Engineer: A phenylalanine stands out in this site on our target, a STAS domain-containing protein from Dyella.

The target sequence is: MAPSKTGEFRVTSEVPDTVSVTGALNFATAANALVAMRTAFAAHDRHTLDLSGVTLCDSAGLACLLAALSEADQGGLRIAVRHVPAGMQALAQVCGVESFLH

The starting minibinder, 84 residues long, is: SKEETAREIEEDLRLYDELLEVAESPDEEARRDFKRRAHAAGFGYGEALELLEEDPGLLTPAEIREVAAIAHKVFGRVLRELRA

Structure prediction before any mutation:
Amino acid sequence: MAPSKTGEFRVTSEVPDTVSVTGALNFATAANALVAMRTAFAAHDRHTLDLSGVTLCDSAGLACLLAALSEADQGGLRIAVRHVPAGMQALAQVCGVESFLH
Amino acid sequence: SKEETAREIEEDLRLYDELLEVAESPDEEARRDFKRRAHAAGFGYGEALELLEEDPGLLTPAEIREVAAIAHKVFGRVLRELRA
Repeated sequence: MAPSKTGEFRVTSEVPDTVSVTGALNFATAANALVAMRTAFAAHDRHTLDLSGVTLCDSAGLACLLAALSEADQGGLRIAVRHVPAGMQALAQVCGVESFLH
Repeated sequence: SKEETAREIEEDLRLYDELLEVAESPDEEARRDFKRRAHAAGFGYGEALELLEEDPGLLTPAEIREVAAIAHKVFGRVLRELRA
């Protein structure tokens, strides 16, 4: 199932070591996404963020994603980002933050 | 180019400020005008406002302010580096 609504966002942890994200990462979902990612990272047992399911992204969503990653890193948890969608990668280039999404 | 990137970030941050003001405003004409300008600029803030109007419980004003503050912190730093 592919969520097509701009207000939908899900975080799952069914794959070992991985936090998986599906749906829209935009202004409408960014606050909830930040909370969900913070919660998923809190146990420090996940080291990969899989973004392959992200269908929509705007700069608000991107900013909150980067904030969540920065907070985890400051807490001692380095998270590798995988499968960044082409649209998100293009947005990161425009906004000058591409280097944060290796 | 750096100039193009800075201009897009400035517009993005301006739209954030306007969205926050418009989302809390009873002025329906201001909200319609914002949606037209956001759609013309190619950013999804018009759609975000439409969603908030359809589902008022989707985001609280505090959550809207938190998202805007984060966006300003992240992209404001980038803008300053491009303009230095």

Analyst: That is target Phe27, surrounded by binder Tyr16, Leu19, Ala48, Leu59, Ile64 and Val67. Nearby, target Ser59 hydrogen-bonds to binder Asp12, Tyr16 and Tyr45. All structures and binding outcomes here are computed, not measured.

Engineer: Does changing binder Ile64 to Tyr strengthen its hold on the target?

Analyst: No, predicted binding gets weaker. Ile64, in helix 4, rests against target Phe27, and the mutant cannot be placed reliably on the target. A bulky ring may not fit there.

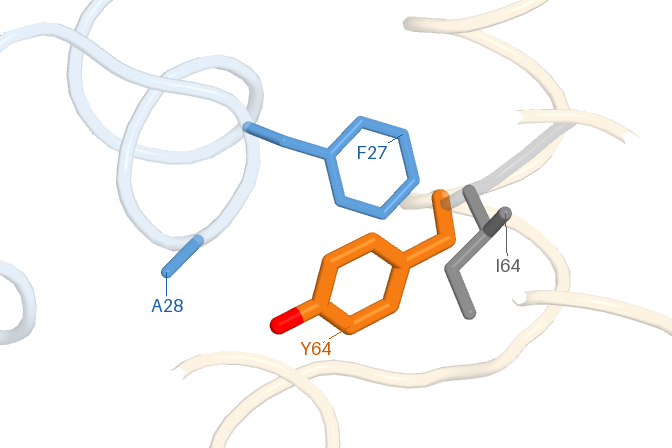
Ile64 to Tyr, with the old side chain gray, the new one orange, and target Phe27 and Ala28 blue. Only one of the repeated predictions is pictured each time, with dashes for its possible hydrogen bonds; the text goes by what most predictions agree on, which may be fewer bonds.

Engineer: If the Phe75 to Trp mutant were built, would it beat the running best?

Analyst: Most likely, yes, so Trp75 is carried forward. This helix 4 position keeps its contacts with target Ser59, Leu62, Ala63 and Cys95, and adds a hydrogen bond to the Ser59 backbone. Tryptophan's larger ring and NH donor plausibly explain the gain. Binder Phe43 also picks up target Asp58.

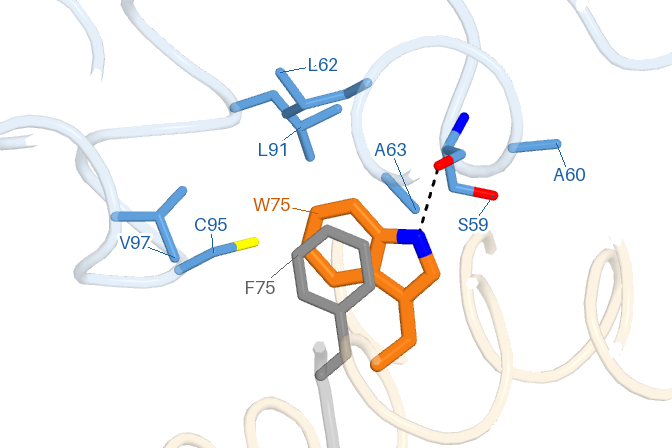
Phe75 to Trp, with target Ser59, Leu62, Ala63, Cys95 and Val97.

Engineer: Does the Asp12 to Ser mutant show enhanced affinity over the running best?

Analyst: No, predicted affinity is diminished. Serine preserves this helix 1 position's hydrogen bond to target Ser59, and binder Ile9 gains contact with target Cys95. However, binder Tyr16 loses its hydrogen bonds to target Ser59 and the Ala60 backbone, and binder Phe43 leaves target Asp58, so the cost may be indirect.

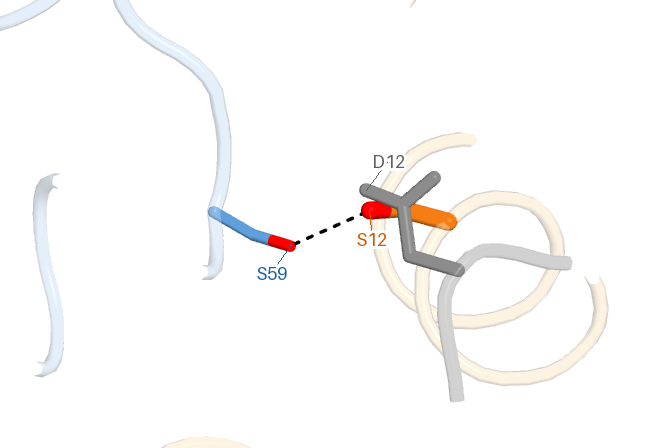
Asp12 to Ser, with target Ser59.

Engineer: True or false: the Ile70 to Phe mutant would outperform the running best.

Analyst: False, it is predicted to underperform badly. Ile70 in helix 4 lies against target Cys64, and with phenylalanine no dependable bound arrangement emerges. The rigid ring probably needs more room than is available.

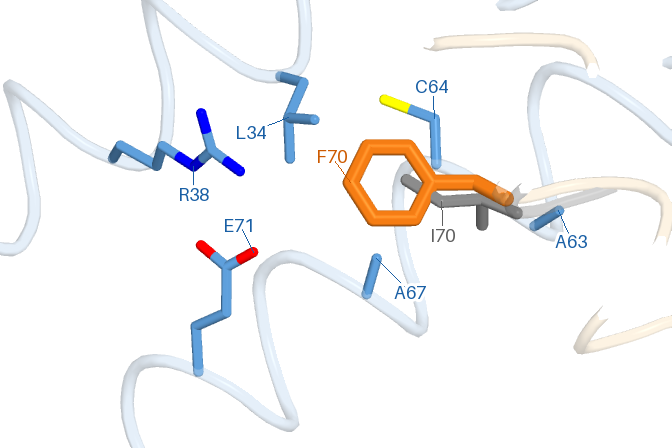
Ile70 to Phe, with target Leu34, Ala63, Cys64 and Ala67.

Engineer: Does Gly44 to Tyr tighten the binder's grip?

Analyst: No, modelled binding weakens. This loop glycine only grazes target Asn26, Phe27 and Ala28. Tyrosine reaches target Asp58, but binder Phe43 loses that contact, binder Val67 leaves target Cys64, and binder Glu66 loses its salt bridge to target Arg38. The added bulk seems to unsettle the interface.

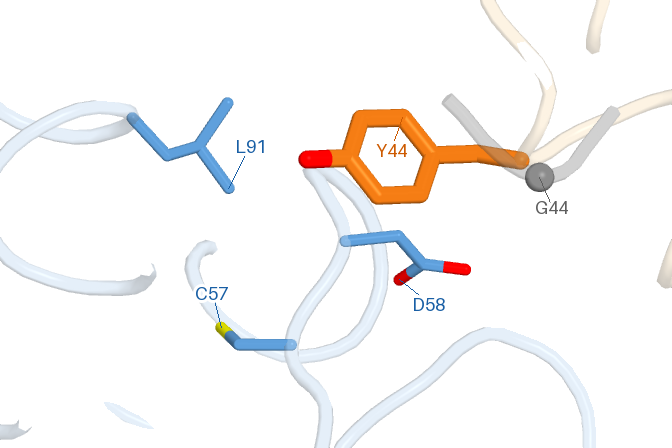
Gly44 to Tyr, with the old binder overlaid on the new pose beside target Cys57, Asp58 and Leu91.

Engineer: Would the Ala48 to Val mutant, once built, beat the running best?

Analyst: Probably not; they'd be even. Either small, nonpolar side chain in helix 3 touches target Phe27. Binder Phe43, Glu66 and Val67 lose the same contacts as in the previous mutant, here without apparent cost, so those losses alone cannot explain that result. Ala48 stays.

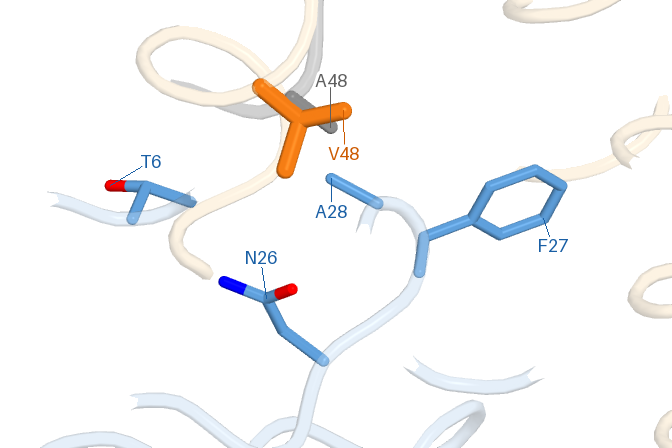
Ala48 to Val, with the old binder overlaid on the new pose beside target Asn26, Phe27 and Ala28.

Engineer: Does Phe43 to Asn enhance affinity over the running best?

Analyst: No, computed affinity drops. The loop phenylalanine leans on target Asp58, whereas asparagine finds no lasting partner. A smaller, polar side chain presumably buries less surface.

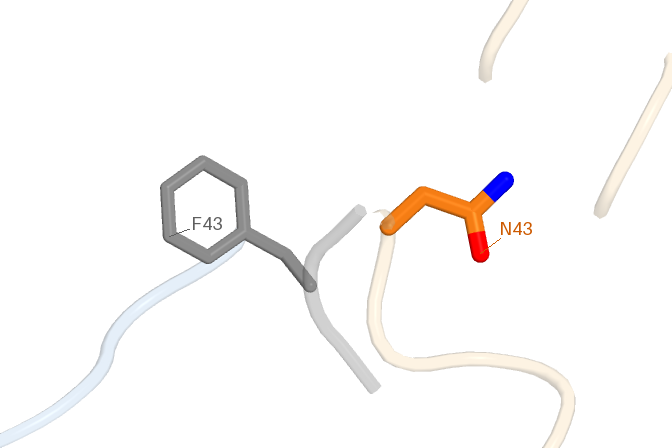
Phe43 to Asn, with the old binder overlaid on the new pose.

Engineer: True or false: Tyr45 to Leu would outperform the running best.

Analyst: True, by a wide predicted margin, and Leu45 joins Trp75. The helix 3 tyrosine touches target Phe27, while leucine makes no consistent target contact in this mutant. The binder shifts, and its Phe43 trades target Asp58 for Ser59 and Val94, forming a backbone-to-backbone hydrogen bond with Ser59. Binder Glu47 loses target Thr6, and the Glu66 salt bridge goes. Removing the ring may let the neighbouring loop settle more favorably.

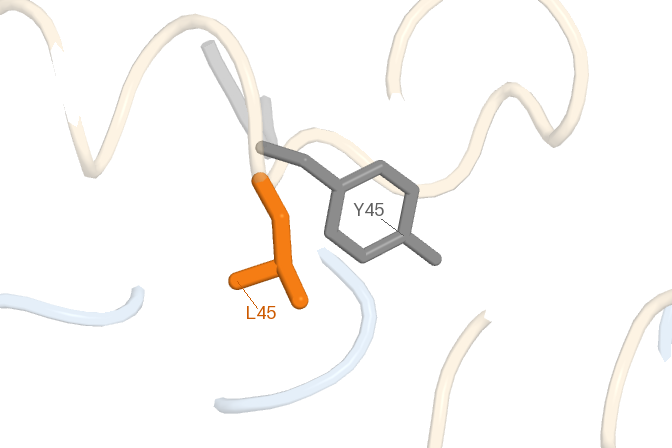
Tyr45 to Leu, with the old binder overlaid on the new pose.

Engineer: Does Trp75 to Met strengthen the binder's hold?

Analyst: No, predicted binding gets much weaker. Trp75 now touches target Ser59, Leu62, Ala63, Leu66, Cys95 and Val97. Methionine retains only Ala63, and binder positions 75 and 43 both lose their hydrogen bonds to the Ser59 backbone. A slender, flexible chain apparently cannot fill this largely hydrophobic pocket.

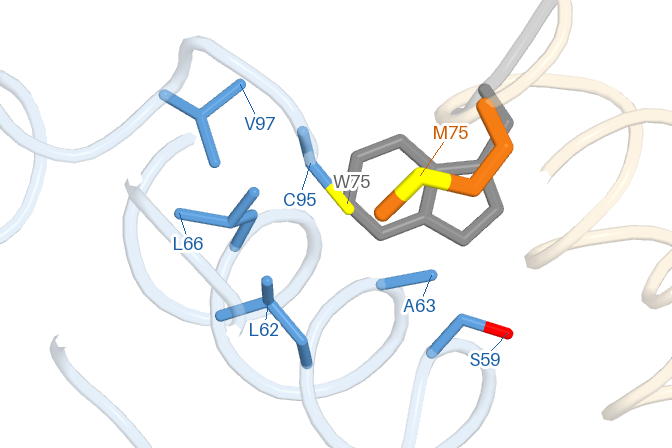
Trp75 to Met, with target Ser59, Leu62, Ala63, Leu66, Cys95 and Val97.

Engineer: If Phe43 to Asn were built with Leu45 present, would it beat the running best?

Analyst: Probably not; it would fall short. Here Phe43 contacts target Ser59, Leu91, Val94 and Cys95, besides making its backbone hydrogen bond. Asparagine gives these up and merely brushes target Asp58, suggesting it suits that nonpolar patch poorly. New binder contacts with target Phe27 and Ala31 do not compensate.

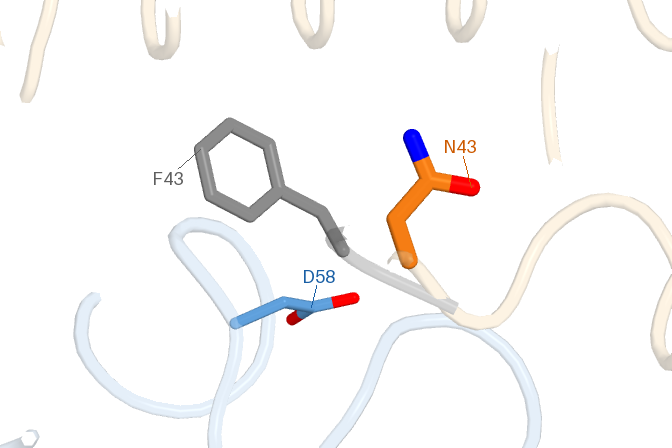
Phe43 to Asn, with the old binder overlaid on the new pose beside target Asp58.

Engineer: Does the Trp75 to His mutant show enhanced affinity?

Analyst: No, expected affinity is sharply diminished. Tryptophan spans the pocket and bonds to the target Ser59 backbone, but this mutant's placement is too uncertain to read contacts from. Histidine also offers a ring NH, so its smaller size and greater polarity are the likely problem.

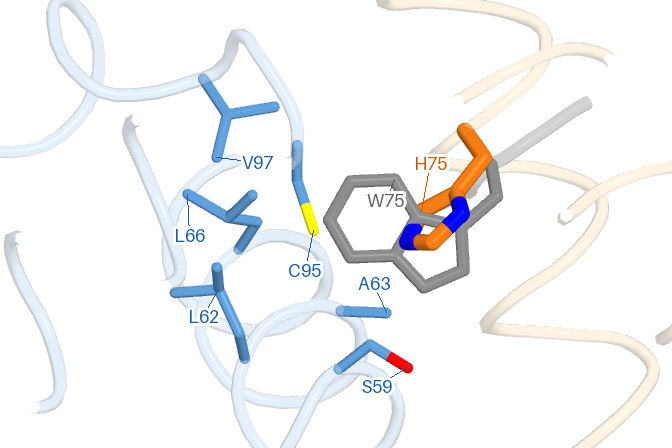
Trp75 to His, with target Ser59, Leu62, Ala63, Leu66, Cys95 and Val97.

Engineer: True or false: changing Trp75 to Phe would improve on the running best.

Analyst: False, it is predicted to underperform, though less severely than methionine or histidine. Phenylalanine keeps target Ser59, Ala63 and Cys95, but loses Leu62, Leu66, Val97 and the hydrogen bond. A plain hydrophobic ring seems to do only part of tryptophan's job.

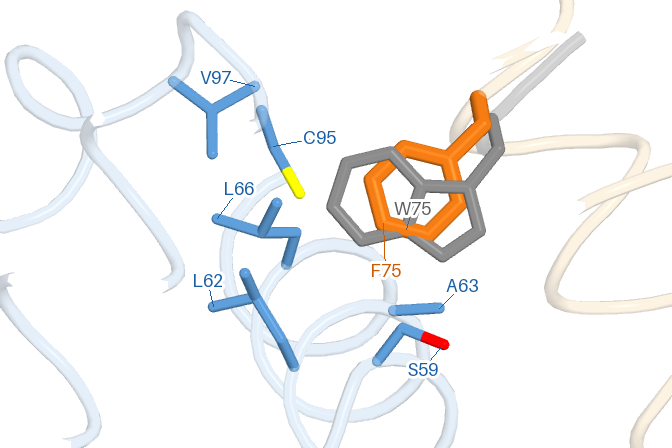
Trp75 to Phe, with target Ser59, Leu62, Ala63, Leu66, Cys95 and Val97.

Engineer: Does Ala48 to Tyr strengthen binding?

Analyst: No, modelled binding becomes far weaker. Tyrosine keeps alanine's contact with target Phe27 and adds packing and a hydrogen bond to Asn26, so the contacts don't explain the drop. Since valine is tolerated, the position may have a size limit.

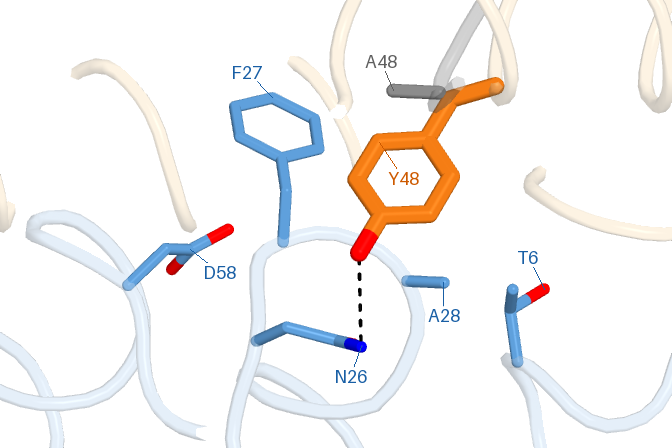
Ala48 to Tyr, with the old binder overlaid on the new pose beside target Asn26, Phe27 and Asp58.

Engineer: Assuming the Glu47 to Asp mutant were built, would it beat the running best?

Analyst: Probably not; they'd be level. Neither acidic side chain in helix 3 holds a target contact, which may be why shortening it matters little. Binder Phe43 loses its backbone bond to target Ser59 and its contact with Val94, with no clear penalty. Glu47 stays.

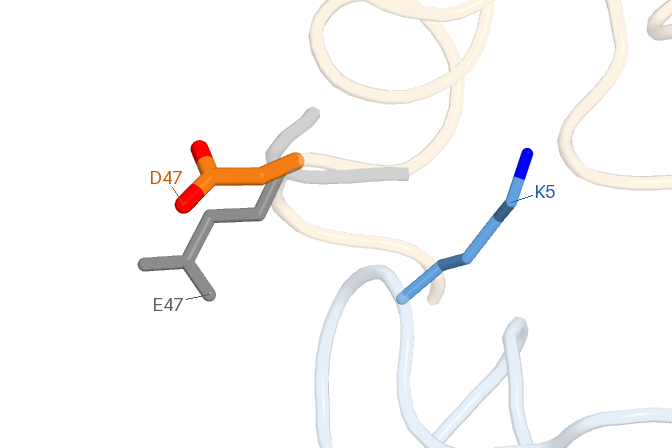
Glu47 to Asp, with target Lys5.

Engineer: Does Asp12 to Met enhance affinity over the running best?

Analyst: Yes, predicted affinity is greatly enhanced, and Met12 is kept. It rests against target Ser59 instead of hydrogen-bonding to it. Binder Tyr16 gains contact with Ser59, and the binder Phe43 backbone gains another hydrogen bond to it, while Phe43 and Trp75 stop packing against it. Binder Glu8 replaces Phe43 against target Val94. Since serine fares worse than aspartate, removing the charge seems insufficient; a longer, nonpolar chain may be easier to bury here.

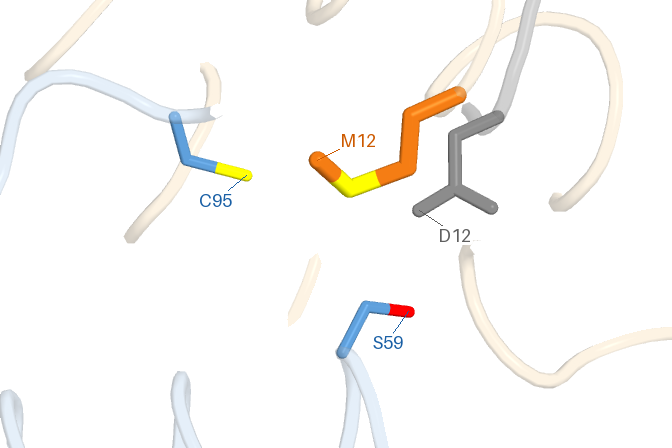
Asp12 to Met, with target Ser59 and Cys95.

Engineer: True or false: the Leu51 to Tyr mutant would outperform the running best.

Analyst: False, the two are predicted to tie. Leu51 in helix 3 touches target Lys5, whereas tyrosine meets Thr6, Phe27 and Ala28 and hydrogen-bonds to Asn26. Meanwhile, binder Met12 and Tyr16 lose packing against target Ser59, and Tyr16 against Ala60 too. Gains and losses may cancel, and Leu51 stays.

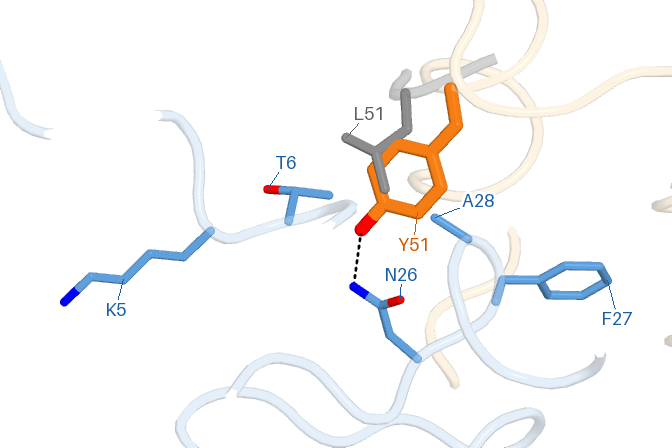
Leu51 to Tyr, with target Lys5, Thr6, Asn26, Phe27 and Ala28.

Engineer: Which design comes out best overall?

Analyst: The one combining Phe75 to Trp, Tyr45 to Leu and Asp12 to Met. It is predicted to bind far better than the start, with a confidently modelled interface.

Its sequence is: SKEETAREIEEMLRLYDELLEVAESPDEEARRDFKRRAHAAGFGLGEALELLEEDPGLLTPAEIREVAAIAHKVWGRVLRELRA

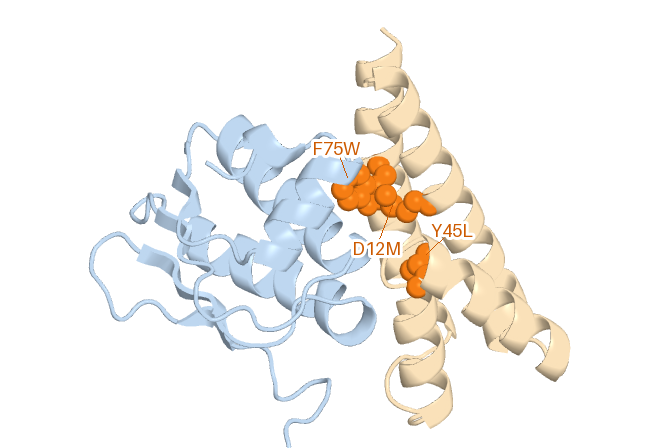
The final complex, with the target pale blue, the binder pale orange, and side chains differing from the start as orange spheres.

Engineer: So what does this target want from a binder?

Analyst: The predictions favor tryptophan at binder position 75, covering target Leu62, Ala63, Leu66, Cys95 and Val97 while bonding to the Ser59 backbone. They also favor binder Phe43, with its ring on target Cys95 and its backbone bonded to Ser59, and nonpolar methionine at 12 over aspartate or serine. Binder Tyr16 supplies further hydrogen bonds to target Ser59 and Ala60.

Around target Phe27, they favor aliphatic binder side chains: leucine at 45, alanine or valine at 48, and isoleucine at 64. Binder Ile70 likewise suits target Cys64. Binder positions 47 and 51 tolerate the changes tried. The predictions argue against tyrosine at 44, 48 or 64, phenylalanine at 70, asparagine at 43, and smaller replacements for Trp75.